An arginine, long and positively charged, stands out among the alanines and leucines on one largely helical face of our target, a winged helix DNA-binding protein from an Acidimicrobiaceae bacterium.

The target: MADVDEIDRRLWEAFTDSSRMVTRHVDRELRAELDVISDDVVILEGVLAAHPDGARMSDLAHRLAAEPRHATYRIARLEERGLIARQADTDDGRVTRVHVTADTGAFFALCRARLDELIALYLTDLVPFGGRRDLVDLLTGVVDGYRHHFATPASDHPDTKEHP

The starting design, a 76-residue minibinder: TLELGGVTIEVKPLPGGVEVTVPPEEVKKAIKAVLEEYRKSKGNPELFSRYAKILLELEYKRIHLAQEEEAAAKAQ

Backbone model:
């Protein structure tokens, strides 16, 4: 493995700066208009994707690529608003699953519509012509590689889908 | 049956919900159209609730389709 050099340091700085700057602006707009952050939109999508069975808390944390305590906190906030509901799993009462409510679909649609506008404004209009597919592939490769080699999500259930 | 934004959305009432039929390639367009009507319906609780049920089913369909596309791309 090569030593970290100047281009590697610049890569790290560009990656972290761009992510932080974009997310900060996107979350500011979402918070002002919908009282959510982008992480909440990821959670709502994960819960909808697991309908009708419901999403395990560990799966939502994994989808969010964040600390389990952060995911738990955001889920609790969304539940307080009636946008999702936590329930014990019908097959294993020790497992908590997160389900849709009557409002989940419509609220997600509102969030998604606004998020798409914000992505265009704060991210994709800044990406050079023709580079978007390559950037998606490269960044997705980083996420997948990390999940394969390093990350094991903390969960209420130790059985997880991915291991390095 | 809804005709919105150039999309025909078949809606069948069910206990506690709805069944929605839309061509897969029209699902995103249907969501945009129904969401616009949902926003306009804020002052009418029955209509607001109806569109919320339709949006739930449409978002489920959209997410399911996106998962299938992602799975196919990774199999490459």
């Amino acid at each position: 493995m090569a030593d970290v050099d100047e281009i590697d340091r610049r890569l790290w700085e560009a990656f972290t700066d761009s992510s932080r700057m974009v997310t900060r602006h996107v979350d500011r707009e979402l918070r002002a208009e919908l009282d959510v952050i982008s992480d909440d939109v990821v959670i709502l999508e994960g819960v909808l994707a697991a309908h009708p069975d419901g999403a395990r808390m560990s799966d939502l944390a994994h989808r969010l690529a964040a600390e389990p305590r952060h995911a738990t906190y955001r889920i609790a906030r969304l539940e307080e608003r009636g946008l999702i509901a936590r329930q014990a799993d019908t097959d294993d009462g020790r497992v908590t699953r997160v389900h849709v409510t009557a409002d989940t679909g419509a609220f997600f649609a509102l969030c998604r519509a606004r998020l798409d506008e914000l992505i265009a404004l704060y991210l994709t209009d800044l990406v050079p012509f023709g580079g978007r597919r390559d950037l998606v592939d490269l960044l997705t490769g980083v996420v997948d590689g990390y999940r394969h080699h390093f990350a094991t999500p903390a969960s209420d259930h130790p059985d997880t889908k991915e291991h390095p | 049956t809804l005709e919105l934004g150039g999309v025909t959305i078949e809606v069948k009432p069910l206990p506690g919900g709805v069944e929605v039929t839309v061509p897969p390639e029209e699902v995103k367009k249907a969501i945009k159209a129904v969401l616009e009507e949902y926003r306009k319906s804020k002052g009418n609780p029955e209509l607001f609730s109806r569109y919320a049920k339709i949006l739930l089913e449409l978002e489920y369909k959209r997410i399911h389709l996106a998962q299938e596309e992602e799975a196919a791309a990774k199999a490459q």

All structures and binding effects here come from computer prediction, and none from the bench.

The binder lays two helices against this face. From the first, L35, Y38 and R39 cover the target's A106, A109 and L110. From the second, L55, L56, E59, Y60 and I63 span a surface running from the target's A106 to H51. The binder's R62 pairs with target E45, close to the like charge of that arginine, R112. Each variant is built on the current lead, initially the starting design.

We begin with E59D/R62H. Binder E59 rests against target F108 and A109, while R62 forms a salt bridge with target E45. Predicted affinity is far lower, and no reliable pose emerges. Both side chains get shorter, and histidine is usually uncharged, so lost reach and lost charge are plausible causes.

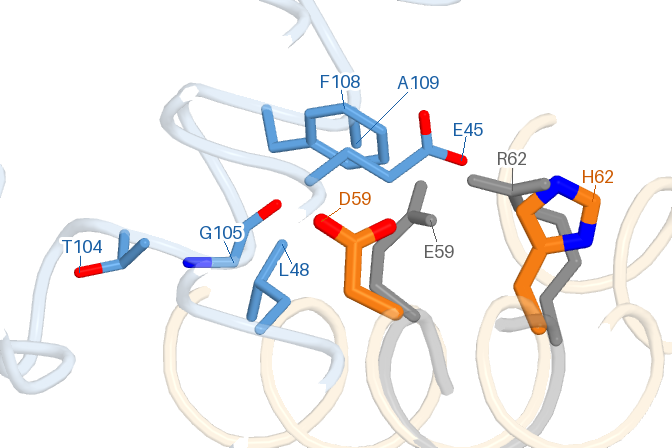
E59D/R62H overlaid on the earlier pose near target E45, F108 and A109, with old side chains gray, new ones orange and target residues blue. Dashes in these pictures mark polar contacts in a single prediction; only those that persist from model to model count as bonds in the text.

T1S/K28E changes two binder residues with no lasting hold on the target. It is predicted to improve binding and becomes the current lead. S1 stays out of contact, but E28 forms a salt bridge with target R112, and so does the unchanged E59. Turning a positive charge negative beside an arginine is the likely benefit, though the replacements are not tested separately.

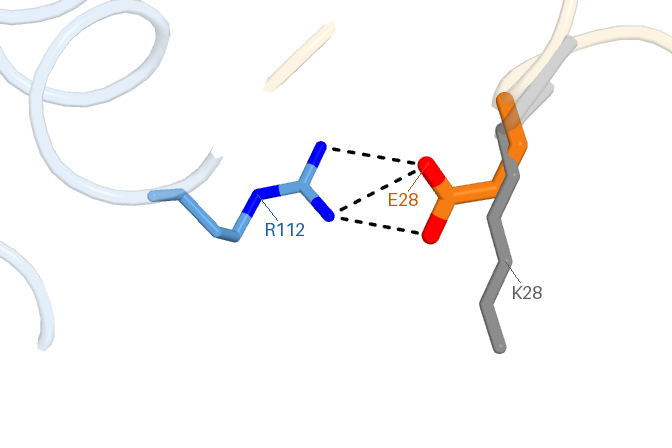
K28E beside target R112.

In L55M/R62L, the binder gives up a leucine lying on target A106 and the arginine that pairs with E45 and now also leans on R112. This is expected to hurt badly. The complex has no trustworthy pose to inspect, but leucine cannot supply the charge that complemented E45.

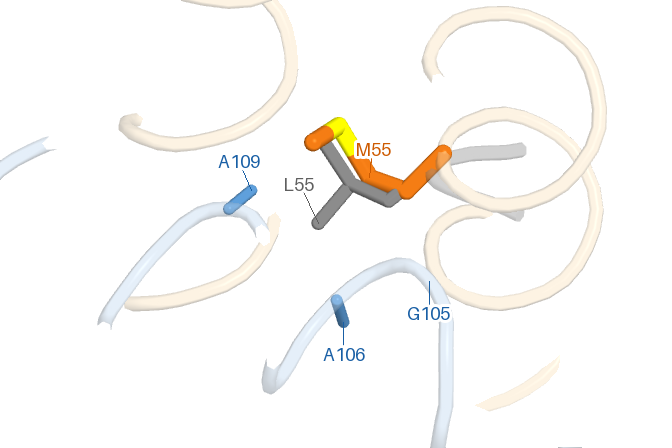
L55M near target G105, A106 and A109.

L35Q/E59Q alters the binder's L35, which covers target A109 and L110, and E59, which touches F108, A109 and R112. Predicted affinity falls steeply, with the binder's placement left uncertain. A polar amide probably suits the greasy patch poorly, and glutamine at 59 keeps glutamate's shape without its charge.

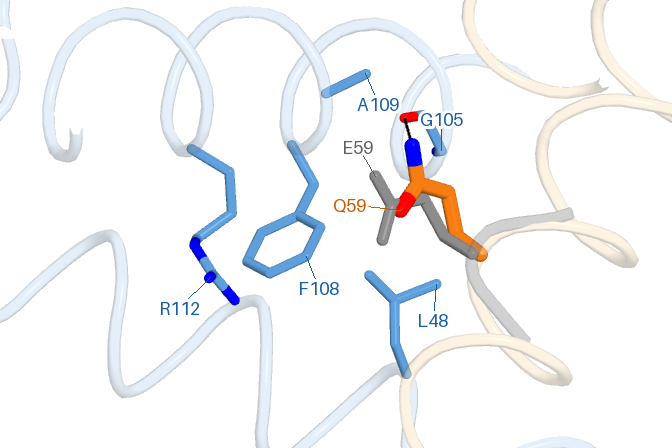
E59Q among target F108, A109 and R112.

Next is E28K/R39M/L56E/E59V. Binder E28 and E59 pair with target R112, R39 lies along L110, and L56 meets V100 and G105. The set is predicted to impair binding severely. V59 still sits on F108 and A109, but R112 loses its acidic partners, E56 lets go of V100, and M39 only grazes L110. The R62 bridge to target E45 also opens, so the damage may have several sources.

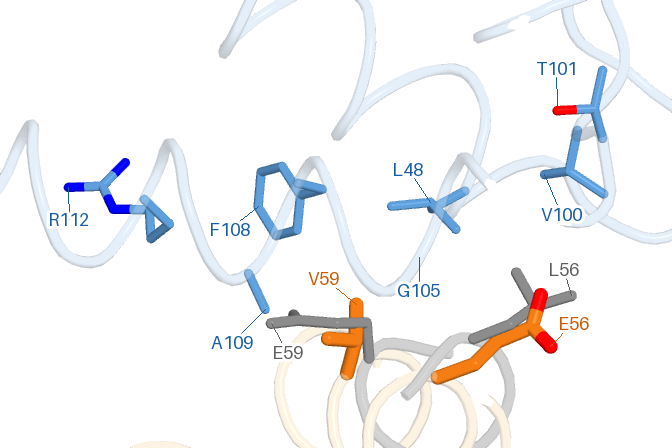
E59V and L56E near target V100, G105, F108 and R112.

I31L/E57R works at the margins, where binder I31 brushes target A109 and R112, and E57 brushes H51. Predicted affinity is much lower. L31 drifts out of contact, R57 still skims H51, and E59 loses its bridge to target R112. Small shifts may disturb that pairing, but the contacts do not fully explain so large a drop.

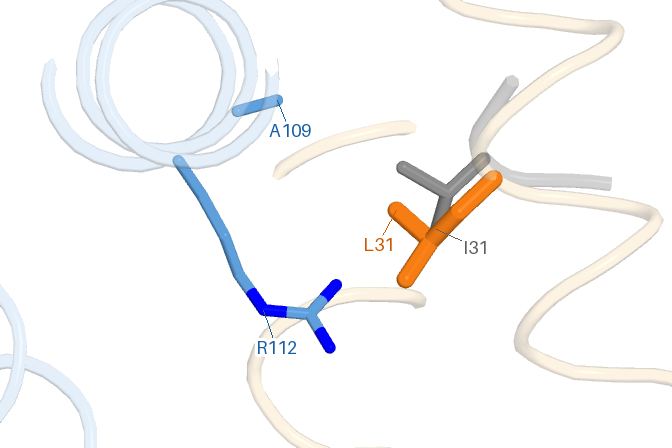
I31L beside target A109 and R112.

E59T/H64F replaces the binder's glutamate at target F108, A109 and R112, along with a histidine that hydrogen-bonds to the backbone of target A49. The pair is expected to hurt considerably. T59 touches L48 and F108, F64 finds no stable partner, and the salt bridges from E28 and R62 disappear too. Binder Y60 gains contacts with target L48 and H51, apparently too little to offset the lost polar ones.

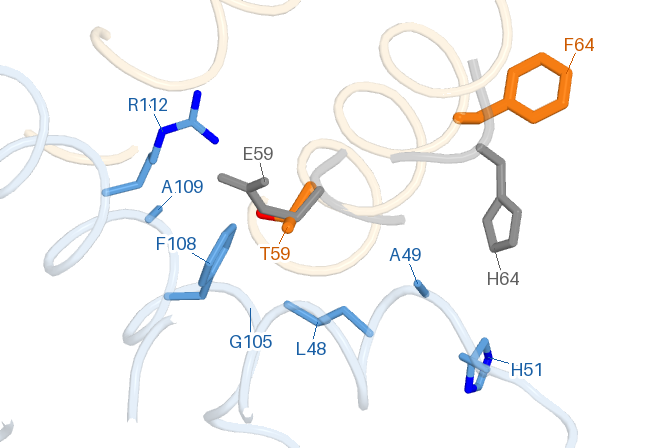
E59T and H64F with target L48, A49, F108 and R112.

With E28K/I63V, binder E28 is again exchanged, this time alongside I63, which nestles against target E45, L48 and A49. Predicted affinity is lower. V63 keeps the same neighbors, whereas neither K28 nor E59 pairs with R112. That points toward the charge reversal, although the smaller valine may contribute.

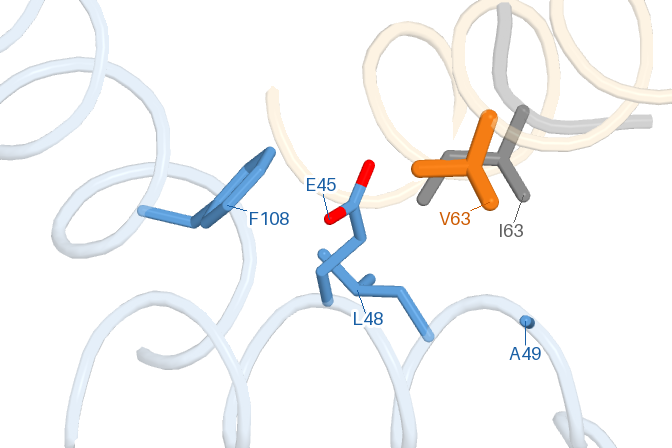
I63V against target E45, L48 and A49.

Y38H/E57W changes the binder tyrosine covering target A106 and the glutamate at the edge of H51. It is predicted to impair binding greatly, and no dependable pose results. Histidine may cover the alanine less well, or tryptophan may crowd the rim.

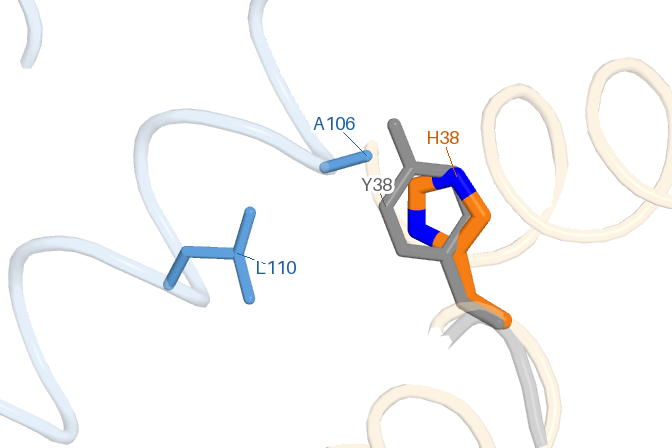
Y38H overlaid on the earlier pose beside target A106 and L110.

L55F/I63S involves the binder's L55, on target A106, and I63, on E45, L48 and A49. Predicted affinity drops sharply, and the docking becomes uncertain. Phenylalanine may be too bulky against the target helix, while serine removes most of a hydrophobic contact.

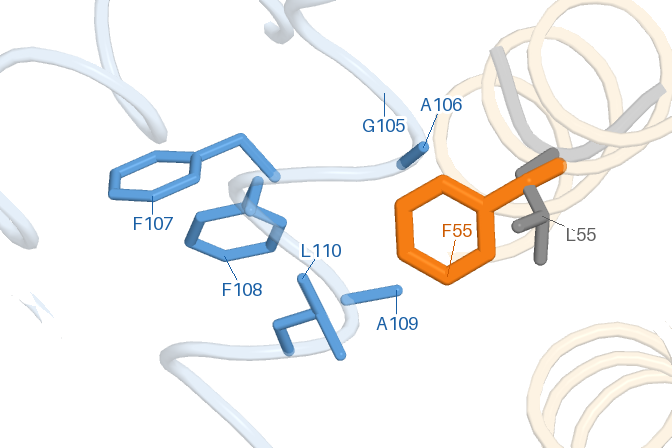
L55F overlaid on the earlier pose near target G105, A106 and A109.

E28Y/Y38E/R62K/H64P replaces binder residues that meet target R112, A106, E45 and the A49 backbone, respectively. This is expected to hurt a great deal, and it yields no convincing pose. Suspects include a lost salt bridge, a charge placed over a nonpolar surface, and a proline that could disrupt the second helix.

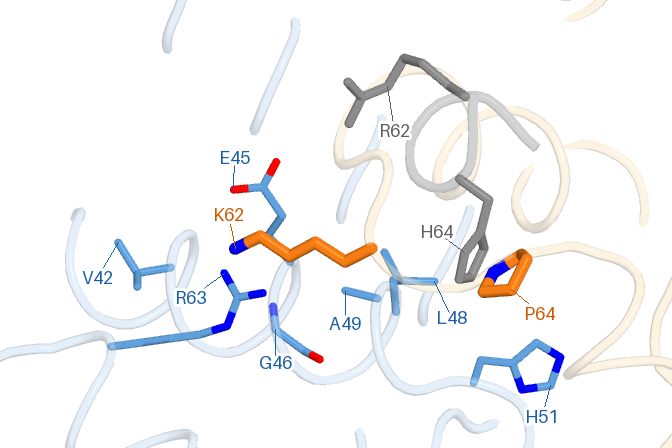
R62K and H64P overlaid on the earlier pose near target E45 and A49.

E28T/L55M revisits the binder's contacts with target R112 and A106. Predicted affinity is far lower. M55 still lies on A106, but T28 makes no lasting contact, and both E59 and R62 disengage from R112. E28 may help organize this charged cluster, though methionine could share the blame.

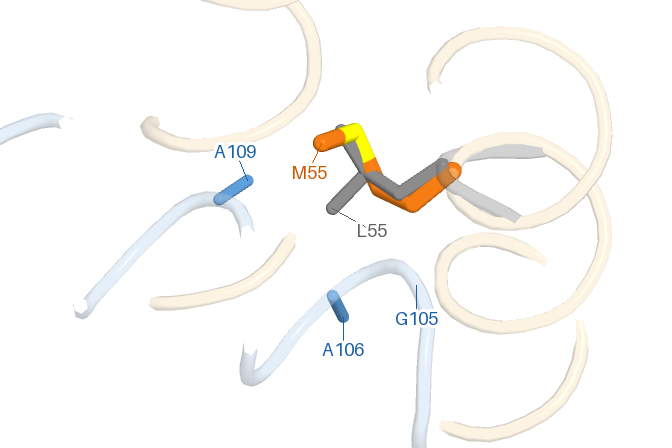
L55M with target G105, A106 and A109.

F48H/Y60H changes the binder's F48, which has no regular target contact, and Y60, which leans on target H51. It is predicted to improve binding, and both replacements enter the current lead. Binder H48 remains out of contact, while H60 hydrogen-bonds to the backbone of H51. A compact polar ring plausibly suits this loop, although an indirect effect from position 48 is possible.

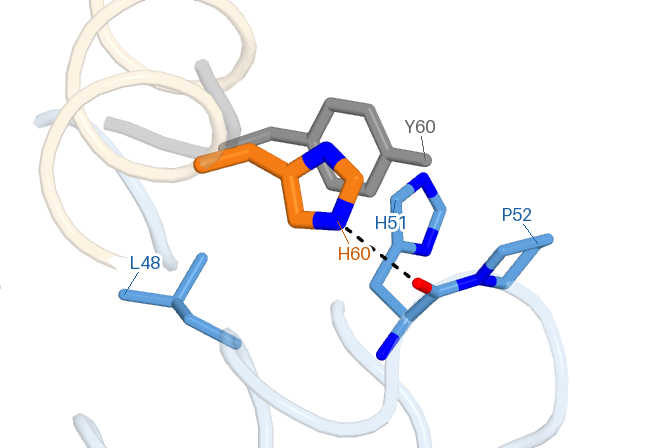
Y60H near target L48, H51 and P52.

L55K/L56M/H60W/R62K runs along the second helix, through binder residues that touch target A106, V100 and G105, H51, and E45. Predicted affinity is much lower, with no credible arrangement of the complex. Lysine at 55 would put a charge on a nonpolar patch, and tryptophan may not fit where histidine bonded, but neither effect is isolated.

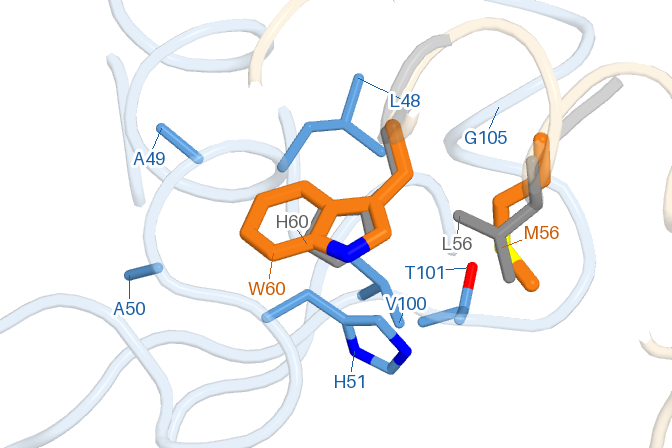
L56M and H60W overlaid on the earlier pose near target H51, V100 and G105.

In Y38F/R39K/E59I/Q67R, the outgoing binder residues contact target A106, L110, the F108, A109 and R112 group, and, faintly, A49. The combination is expected to hurt substantially. The binder adopts a different pose, with F38 on target L110 and A113, I59 on D103, A106 and F107, and R67 reaching E80 and R81. Losing the charge at 59 may help unseat it, and the new contacts apparently do not compensate.

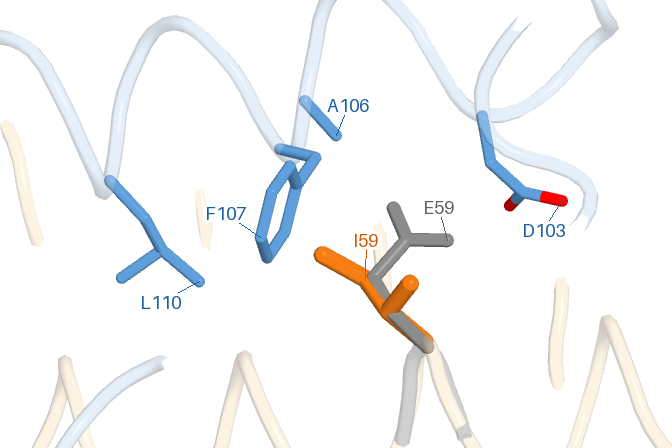
E59I near target D103, A106 and F107, with the old binder overlaid on the new pose.

G17S/P24S/K53L/Q67A changes binder residues that stay clear of the target, apart from Q67 grazing A49. Predicted affinity is higher, making this the current lead. L53 lightly touches target A102, and the others make no persistent contact. The interface offers little explanation, though leucine and alanine may favor the binder's helical shape.

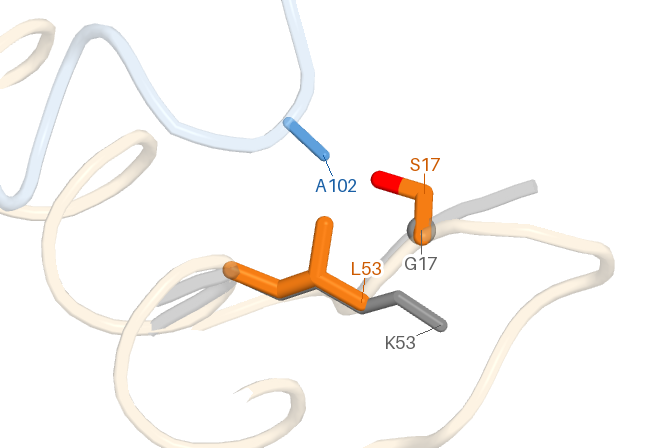
K53L and G17S, with target A102.

E59Y/R62E replaces the binder's salt-bridge partners for target R112 and E45, respectively. It is predicted to impair binding heavily. Y59 lies against F108, A109 and R112, but E62 finds no partner and E28 loses its bridge. Tyrosine seems to preserve packing without the charge pairing, and E62 may be repelled by E45.

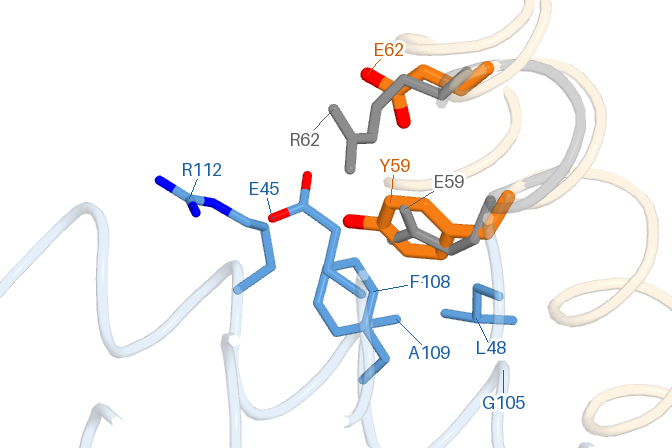
E59Y and R62E among target E45, F108, A109 and R112.

H48Q/R62A combines a binder position outside the interface with the arginine that touches target E45 and R112. Predicted affinity is lower. Neither new residue engages the target, and E28 and E59 both lose their bridges to R112. Despite its like charge, R62 may help hold R112 in place for them.

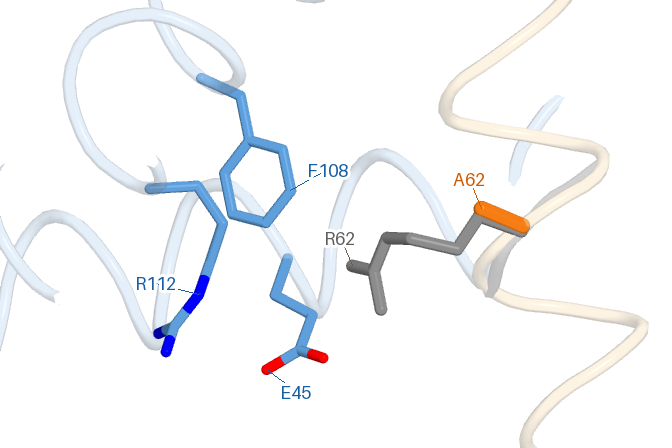
R62A near target E45, F108 and R112.

E28Y/I31E/R39V/E57L replaces binder E28, paired with target R112, and R39, lying on L110, plus the fringe residues I31 and E57. It is expected to hurt severely, and the pose is unresolved. The missing acid at 28 and valine's short reach at 39 are reasonable suspects.

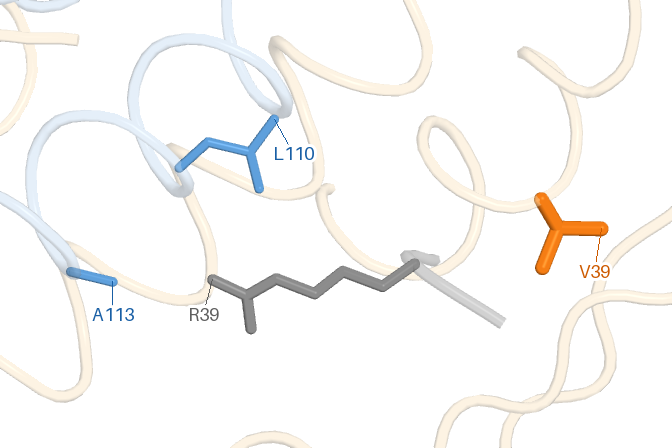
R39V overlaid on the earlier pose beside target L110 and A113.

The best design overall therefore carries T1S/G17S/P24S/K28E/F48H/K53L/Y60H/Q67A. Its predicted affinity is far higher than the starting design's, and its interface is modelled with confidence.

The final sequence: SLELGGVTIEVKPLPGSVEVTVPSEEVEKAIKAVLEEYRKSKGNPELHSRYALILLELEHKRIHLAAEEEAAAKAQ

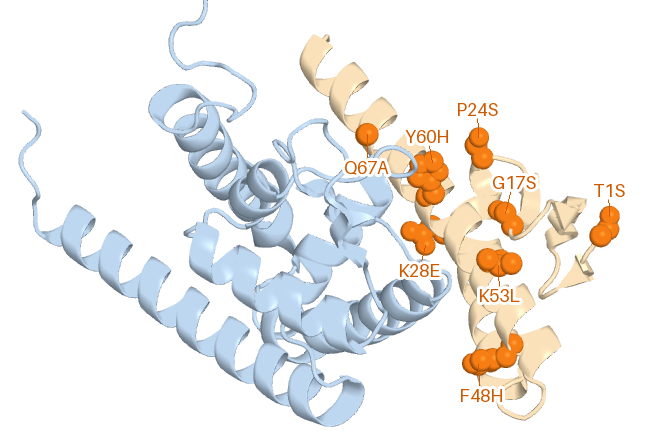
The final complex, with the target pale blue, the binder pale orange and side chains that differ from the start as orange spheres.

For this target, the predictions favor a charged network beside close nonpolar packing, with the caveat that replacements always came in groups. The binder does best with glutamates at 28 and 59 facing target R112, and arginine at 62 reaching target E45. Binder L35, Y38 and L55 cover the target's A106, A109 and L110 patch, aided by the long side chain of R39. Hydrophobic L56 meets target V100 and G105, and I63 fits against E45, L48 and A49. At binder position 60, a histidine able to bond to the target's H51 backbone is favored.

The predictions argue against neutralizing or reversing those charges, and even the conservative aspartate at 59 and lysine at 62 appear only in poorer variants. They also discourage putting polar or bulkier residues into the nonpolar contacts, or proline into the second helix.